# Shaping a nanobody interface against SdhE

The starting design was a nanobody modelled against the FAD assembly factor SdhE from Phyllobacteriaceae.

Target sequence: MTGTTRSSHDLDPRRRRALVRSWRRGTREMDLVLGGFADAEIDRLSEDELAQYEALLEVPDTQLFKWVTGEATVEPLHDTPLFARILATRAN

Starting nanobody: QVQLQESGGGLVQPGGSLRLSCAASGRTSDLVNDSWFRQAPGKEREFVAVAIHALNIEFYADSVQGRFTVSRDDAKNTVYLQMNSLKPEDTAVYYCAIKGFGANKGSKAYWGQGTQVTVSS

Co-folded model of the target and the binder:
């Protein structure tokens, strides 16, 4: 287990950009949800998962929060195992 | 199928407290968020609180921040909303909702039937 370093310099540019976008959402709630996930998981996403995540980052925070709370049904494109993982288990 | 039953509502004086319960049946080990909403007469349903259990994070509407607390008892499959320092503006039907995956295909939320909270002198 390496888990001791928090450097992002070993991330490729695509993953680095996604990490920044995860923390720059414009709402505290979505920063915590997405930023926390990205900090833990961005280096472990497969290419398909990363594409799904990048698409999710395009969704406005107001809509994402409605999906998180259950107020609105998740659109099929984003109703994926990745979305469930964001809300399910912290990566340690 | 997940089924939800709210309880704990009632009539209370301003400044008082109530604890709402939401008993869930059919919940699996699937990861879920537990939410509370409320709807006052003549108004649209509004968000009150959500617990994101995997992240150990709770979010609250600004109007209830510092007064309401959401919690969960896993052994009883029950979610609670502790409401302190109640105000007449808190009068509403309160609904719990659980968003889950697994036993019900897709990302549907499940809703209880609601419990009335009335804050009046």
């Amino acid at each position: 287990m390496t888990g001791t370093t928090r450097s992002s310099h070993d991330l490729d540019p695509r993953r680095r950009r996604a990490l920044v976008r995860s923390w720059r959402r414009g709402t505290r709630e979505m920063d915590l949800v997405l930023g926390g996930f990205a900090d833990a998981e961005i280096d472990r996403l497969s290419e398909d998962e990363l594409a799904q995540y990048e698409a999710l980052l395009e969704v406005p925070d107001t809509q994402l929060f409605k999906w998180v709370t259950g107020e609105a049904t998740v659109e099929p494109l984003h109703d994926t195992p990745l979305f469930a993982r964001i809300l399910a288990t912290r990566a340690n | 199928q997940v089924q939800l039953q709210e309880s704990g509502g009632g009539l209370v004086q301003p400044g008082g407290s109530l604890r709402l319960s939401c008993a869930a049946s059919g919940r699996t080990s699937d990861l879920v968020n537990d939410s509370w909403f409320r709807q006052a007469p003549g108004k649209e349903r509004e968000f009150v609180a959500v617990a994101i259990h995997a992240l150990n994070i709770e979010f609250y509407a600004d109007s209830v921040q510092g007064r309401f607390t959401v919690s969960r008892d896993d052994a009883k499959n029950t979610v609670y909303l502790q409401m302190n320092s109640l105000k007449p503006e808190d009068t509403a039907v309160y609904y719990c909702a659980i968003k889950g995956f697994g036993a019900n295909k897709g990302s549907k939320a499940y809703w209880g039937q609601g419990t009335q909270v009335t804050v009046s002198s």

None of these binders was made or assayed, so all structures and outcomes are predictions. Numbering runs sequentially along each chain rather than by an antibody scheme.

The nanobody sat on a largely helical surface. Its CDR1 residues N33 and S35 hydrogen-bonded to the backbone of target V68 and T69, with framework F37 and F47 alongside. In CDR2, F59 lay against target E29, L32, V33 and F65, while CDR3 reached target W67, D79 and F83.

## Design 1

With I52→V/F59→T, the binder scored far below the parent sequence, the best design up to that point. I52 had touched target V68, and F59 had covered a mostly hydrophobic patch. No reliable pose emerged, perhaps because both side chains shrank.

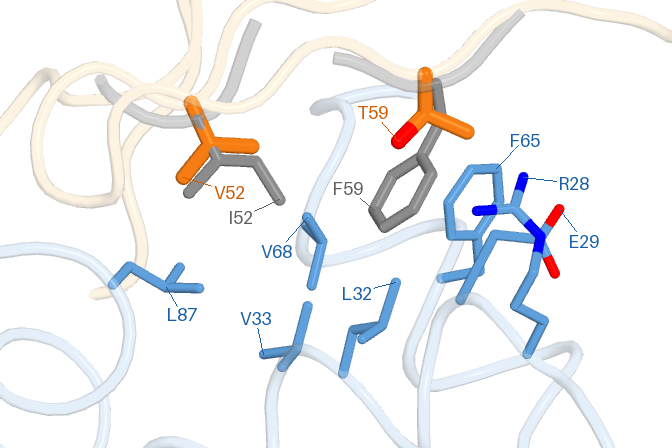
F59→T/I52→V overlaid on the parent pose near target L32, F65 and V68, with old side chains gray, new ones orange and target residues blue. Here and below, any dashes link polar atoms that lie close in one sampled model; some don't hold up in repeat predictions, and the text doesn't count them.

## Design 2

N33→D/G106→Q/S107→P made the modelled interaction far weaker and left its geometry uncertain. Binder N33 and S107 had hydrogen-bonded to target V68 and D79. Aspartate lacks asparagine's side-chain donor and proline has no backbone NH, so either could have broken a bond.

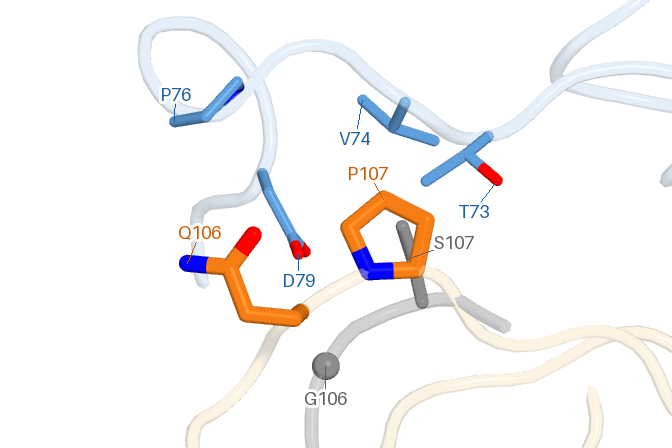
S107→P/G106→Q overlaid on the parent pose near target V74 and D79.

## Design 3

S35→L/S107→G scored far below the parent sequence and could not be placed with confidence. The serines had bonded to the target's T69 backbone and to D79, respectively, so losing their hydroxyls may have mattered.

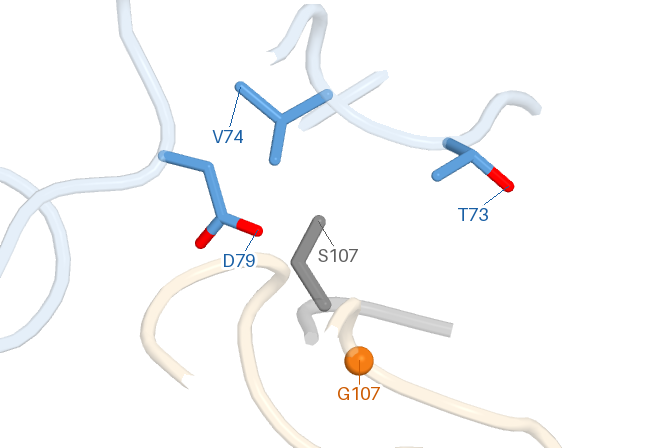
S107→G beside target T73, V74 and D79.

## Design 4

A109→T, in CDR3, strengthened the modelled interaction and was carried forward. Alanine had only grazed target G70, whereas threonine rested against it and hydrogen-bonded to its backbone, which a glycine leaves accessible. Elsewhere, binder V32 gained contact with target L87, although binder I52, F59 and K99 lost some packing.

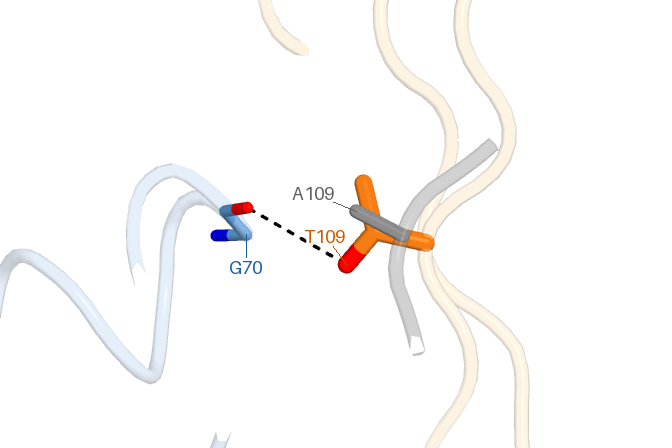
A109→T beside target G70.

## Design 5

F59→G weakened the modelled interaction greatly. Without the ring that had covered target E29, L32 and F65, no dependable pose remained. Because this mutation came alone, it pointed to binder F59 as an anchor.

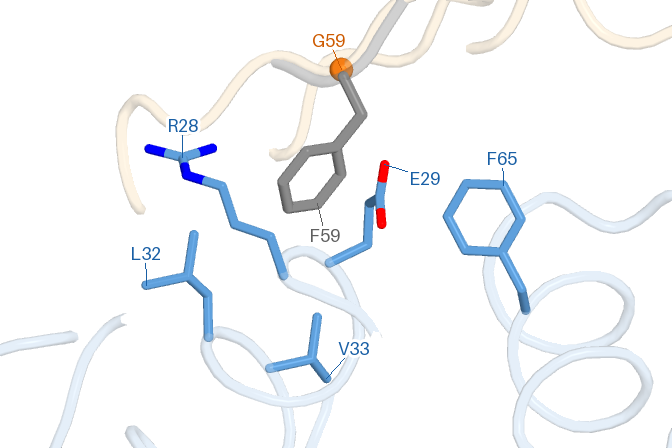
F59→G overlaid on the parent pose near target E29, L32 and F65.

## Design 6

The CDR2 mutations L55→V/I57→L/F59→L scored far below the parent sequence, with no convincing placement. Binder L55 had contacted target V33 and A91, while I57 and F59 shared target L32. Every replacement was hydrophobic, suggesting that shape mattered too.

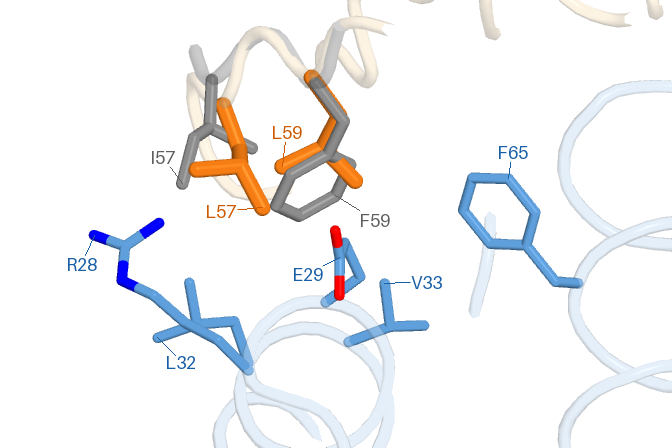
F59→L/I57→L near target L32, V33 and F65.

## Design 7

With F59→W, the modelled interaction got weaker. Tryptophan kept target E29 and F65 but lost target L32, while binder L55 picked up target R90. The larger ring apparently fitted this patch less well.

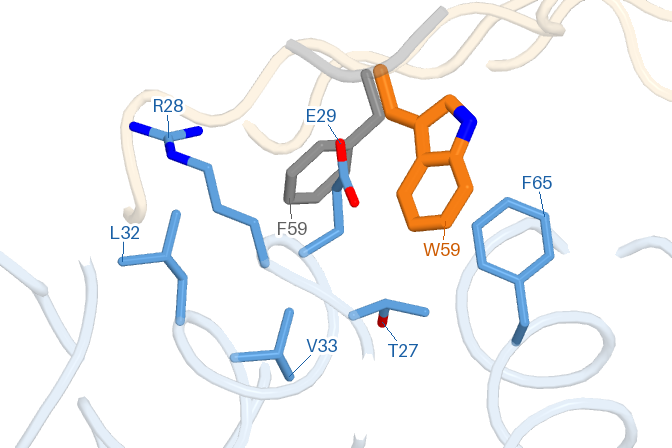
F59→W near target E29, L32 and F65.

## Design 8

I57→G/F59→L/G106→R scored far below the parent sequence, and its pose was unresolved. Two binder side chains resting on target L32 were trimmed, which probably outweighed any attraction between the new arginine and target D79.

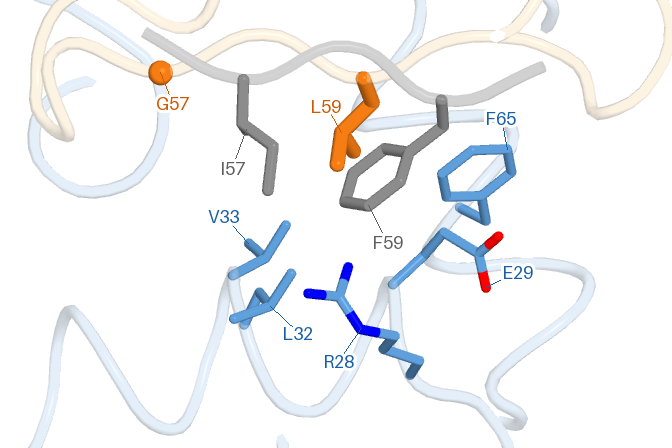
F59→L/I57→G near target L32, V33 and F65.

## Design 9

F59→Y left the modelled interaction far weaker, without a trustworthy pose. Tyrosine adds only a hydroxyl, so the site formed by target E29, L32 and F65 may have lacked room or a bonding partner for it.

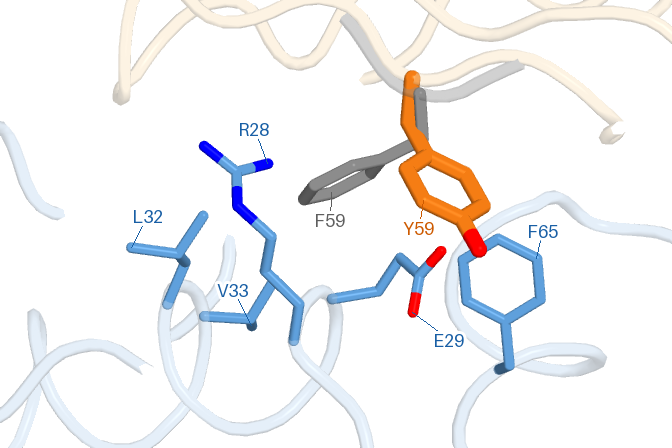
F59→Y overlaid on the parent pose near target E29, L32 and F65.

## Design 10

V32→L/S107→T scored far above the parent sequence, and both mutations were kept. The longer binder L32 reached target A88 as well as L87. T107 retained the backbone bond to target D79 and, with its extra methyl group, met F83 and A84.

Better coverage of this hydrophobic helix face plausibly explained the gain, though neither mutation was tried alone. It came even as binder F101 lost target F83 and L87, and T109 lost its hydrogen bond.

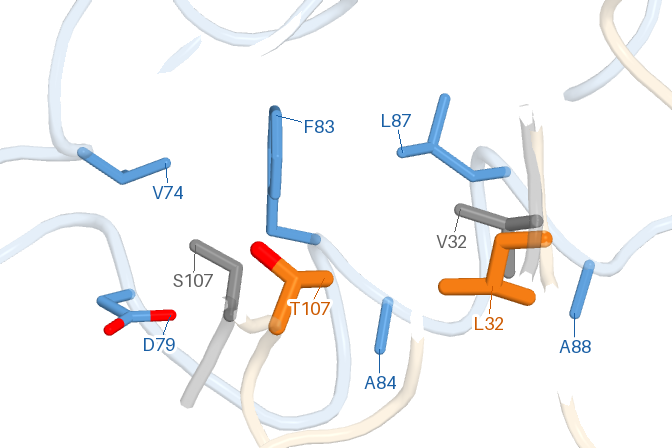
S107→T/V32→L near target D79, F83, A84, L87 and A88.

## Design 11

After I52→V/K105→Y/T107→H, the modelled interaction was much weaker. Binder position 52 stayed marginal, and Y105 touched target T80 as well as P81. H107 contacted target V74, D79 and F83, but lost A84 and traded its backbone bond to D79 for a side-chain one. Binder K99 also lost its packing with target V68. The bulkier residues may have displaced CDR3.

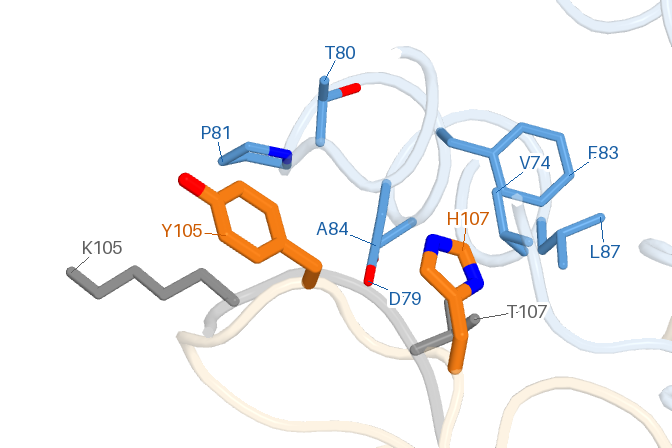
T107→H/K105→Y near target D79, T80, P81 and F83.

## Design 12

F101→Y scored about level with the parent sequence and was not kept. Either ring leaned on target A84, and the hydroxyl found no hydrogen-bond partner on the target.

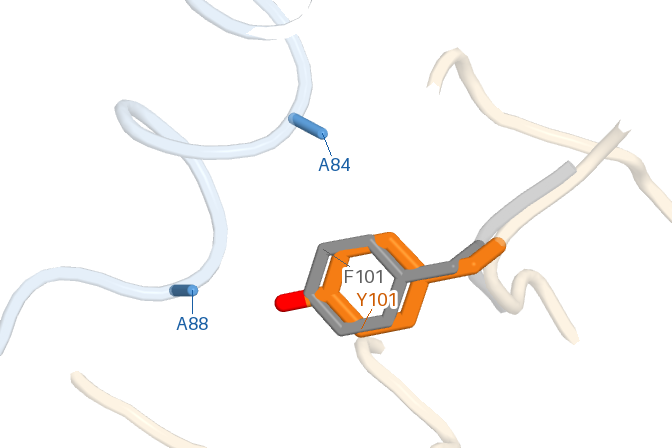
F101→Y beside target A84 and A88.

## Design 13

N33→T/K99→V/K108→Q made the modelled interaction stronger and became the parent sequence. T33 preserved the bond to the target's V68 backbone. V99 gave up lysine's bond to the target's W67 backbone and only brushed the surface, while position 108 still had no stable contact.

Binder S35 and I52 gained packing against target T69 and V68. Removing the long K99 may have let them settle closer, but the three effects could not be separated.

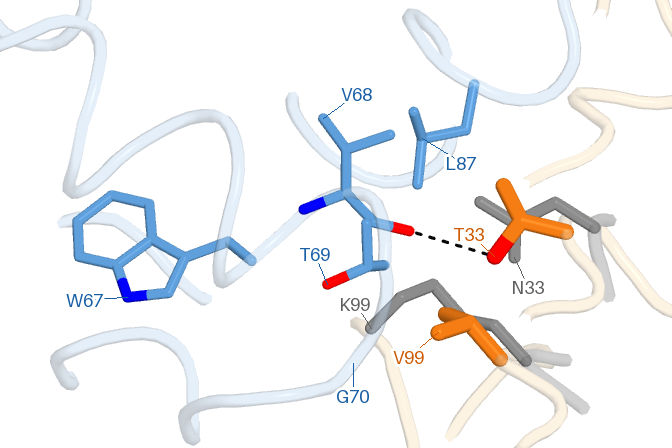
K99→V/N33→T near target W67, V68 and T69.

## Design 14

L32→F/G106→K scored below the parent sequence. Binder F32 added target A84, K106 met target D79, and T107 and T109 gained hydrogen bonds. However, T107 lost target A84, possibly crowded out by the ring. The mostly added contacts did not readily explain the decline.

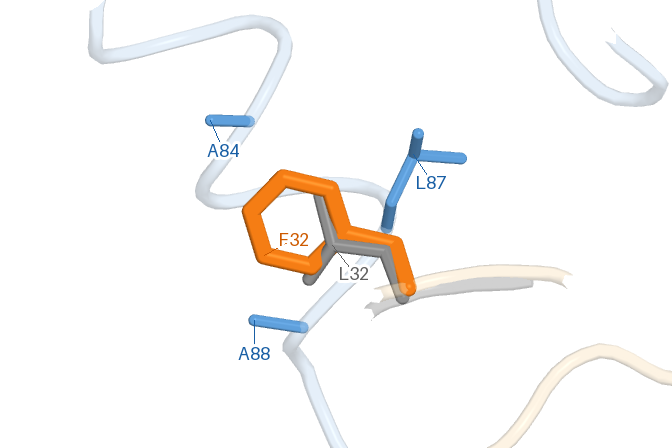
Binder L32→F beside target A84, L87 and A88.

## Design 15

F101→Y, repeated on the newer parent sequence, left the modelled interaction essentially unchanged and was not adopted. Tyrosine reached target T80 and P81 besides A84. Gains elsewhere were perhaps offset as binder L32 lost target A88 and binder A54 lost target T89 and R90.

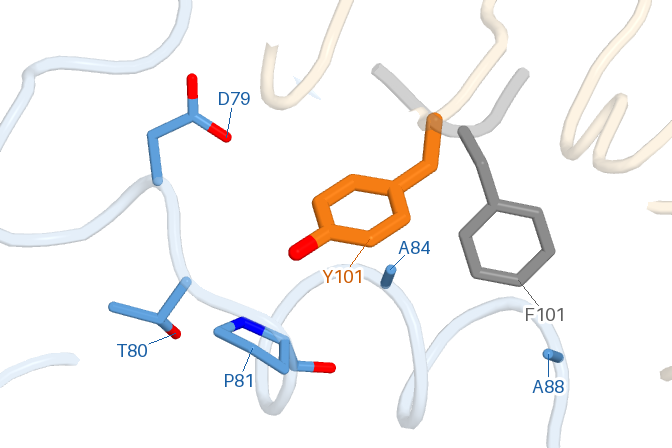
F101→Y near target T80, P81 and A84.

## Design 16

A54→H/V99→I weakened the modelled interaction. Binder A54 had nestled against target A88, T89 and R90. Histidine kept only A88 of these, adding a backbone bond to target A91, which binder L55 no longer contacted. I99 packed against target G70 and L87, but that apparently did not compensate.

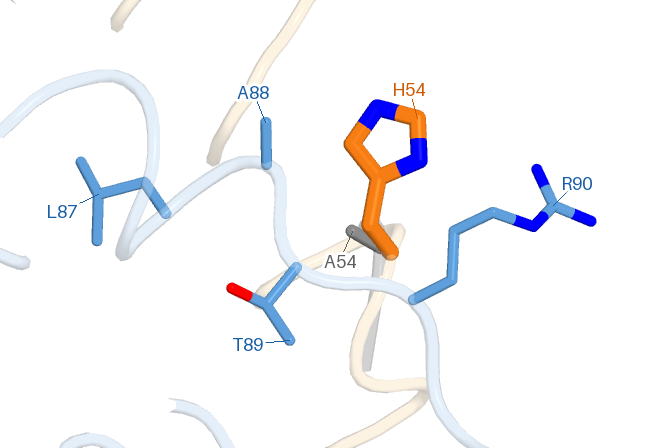
A54→H near target A88, T89 and R90.

## Design 17

N104→S scored on a par with the parent sequence, which was retained. Serine lost asparagine's hydrogen bond to target D79, suggesting that this bond contributed little.

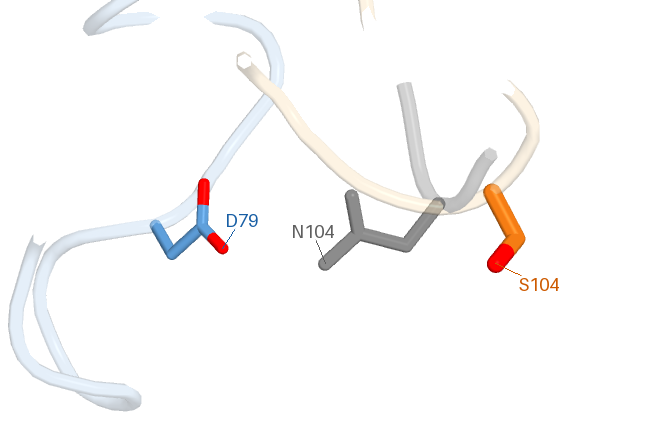
N104→S beside target D79.

## Design 18

L32→A/A54→H/T109→L scored far below the parent sequence. Binder A32 no longer reached target A88. H54 bonded to that residue's backbone but lost target T89 and R90, while L109 still touched target G70. Binder L55, I57 and T107 each lost a contact too. Despite some CDR3 gains, poorer packing along the target's last helix was a plausible cause.

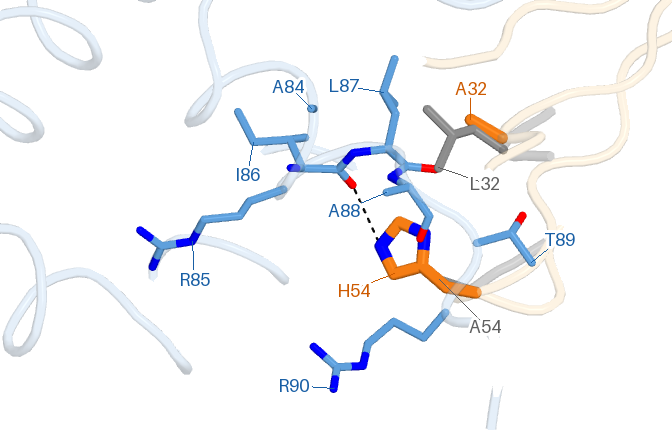
Binder A54→H/L32→A near target L87, A88, T89 and R90.

## Design 19

E58→T made no appreciable difference to the modelled interaction and was not carried forward. Neither side chain engaged the target steadily, although neighbouring binder I57 lost contact with target L32.

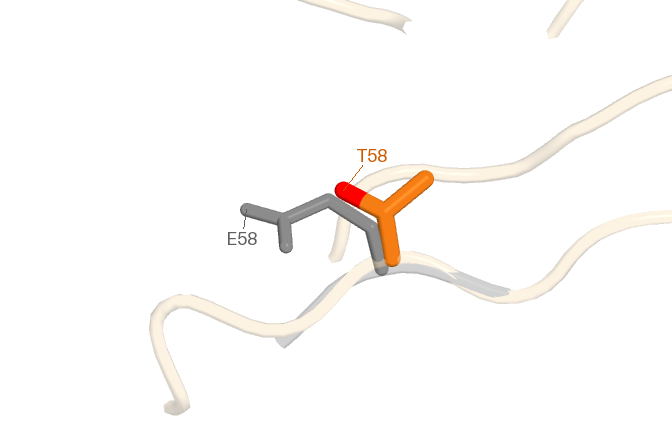
E58→T, with no target residue close enough to draw.

## What the predictions favored

The best design was design 13, which scored far above the start and carried V32→L/N33→T/K99→V/S107→T/K108→Q/A109→T.

Final sequence: QVQLQESGGGLVQPGGSLRLSCAASGRTSDLLTDSWFRQAPGKEREFVAVAIHALNIEFYADSVQGRFTVSRDDAKNTVYLQMNSLKPEDTAVYYCAIVGFGANKGTQTYWGQGTQVTVSS

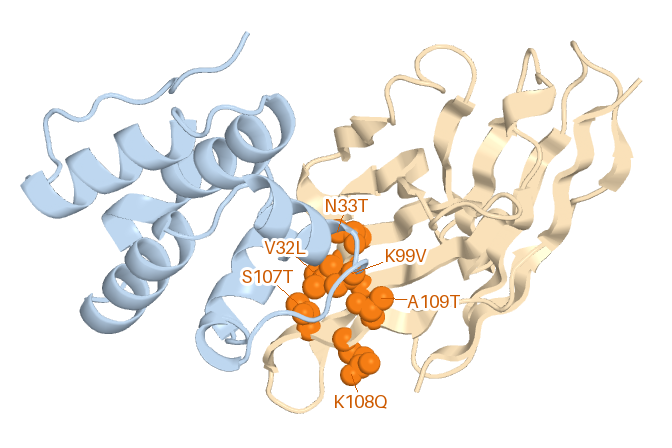
The final complex, with the target pale blue, the binder pale orange and side chains that differ from the start as orange spheres.

Most clearly, the predictions favored phenylalanine at binder position 59, against target E29, L32 and F65, where glycine, tyrosine and tryptophan each scored lower. Binder L55 and I57 extended that hydrophobic patch. Around target V68, T69 and G70, the preferred design used small hydroxyl-bearing residues at 33, 35 and 109, supported by framework F37 and F47.

Along target D79 to R90, the predictions favored a close fit from modest binder side chains: leucine at 32, alanine at 54 and threonine at 107, with its backbone bond to D79. Designs with histidine at 54 or 107, proline or glycine at 107, or phenylalanine or alanine at 32 scored lower. That argued for avoiding these residues, although each came with other mutations.

Valine sufficed at binder position 99, and positions 58, 101 and 104 tolerated the substitutions tried. Extra bulk or extra hydrogen bonds did not by themselves ensure stronger predicted binding.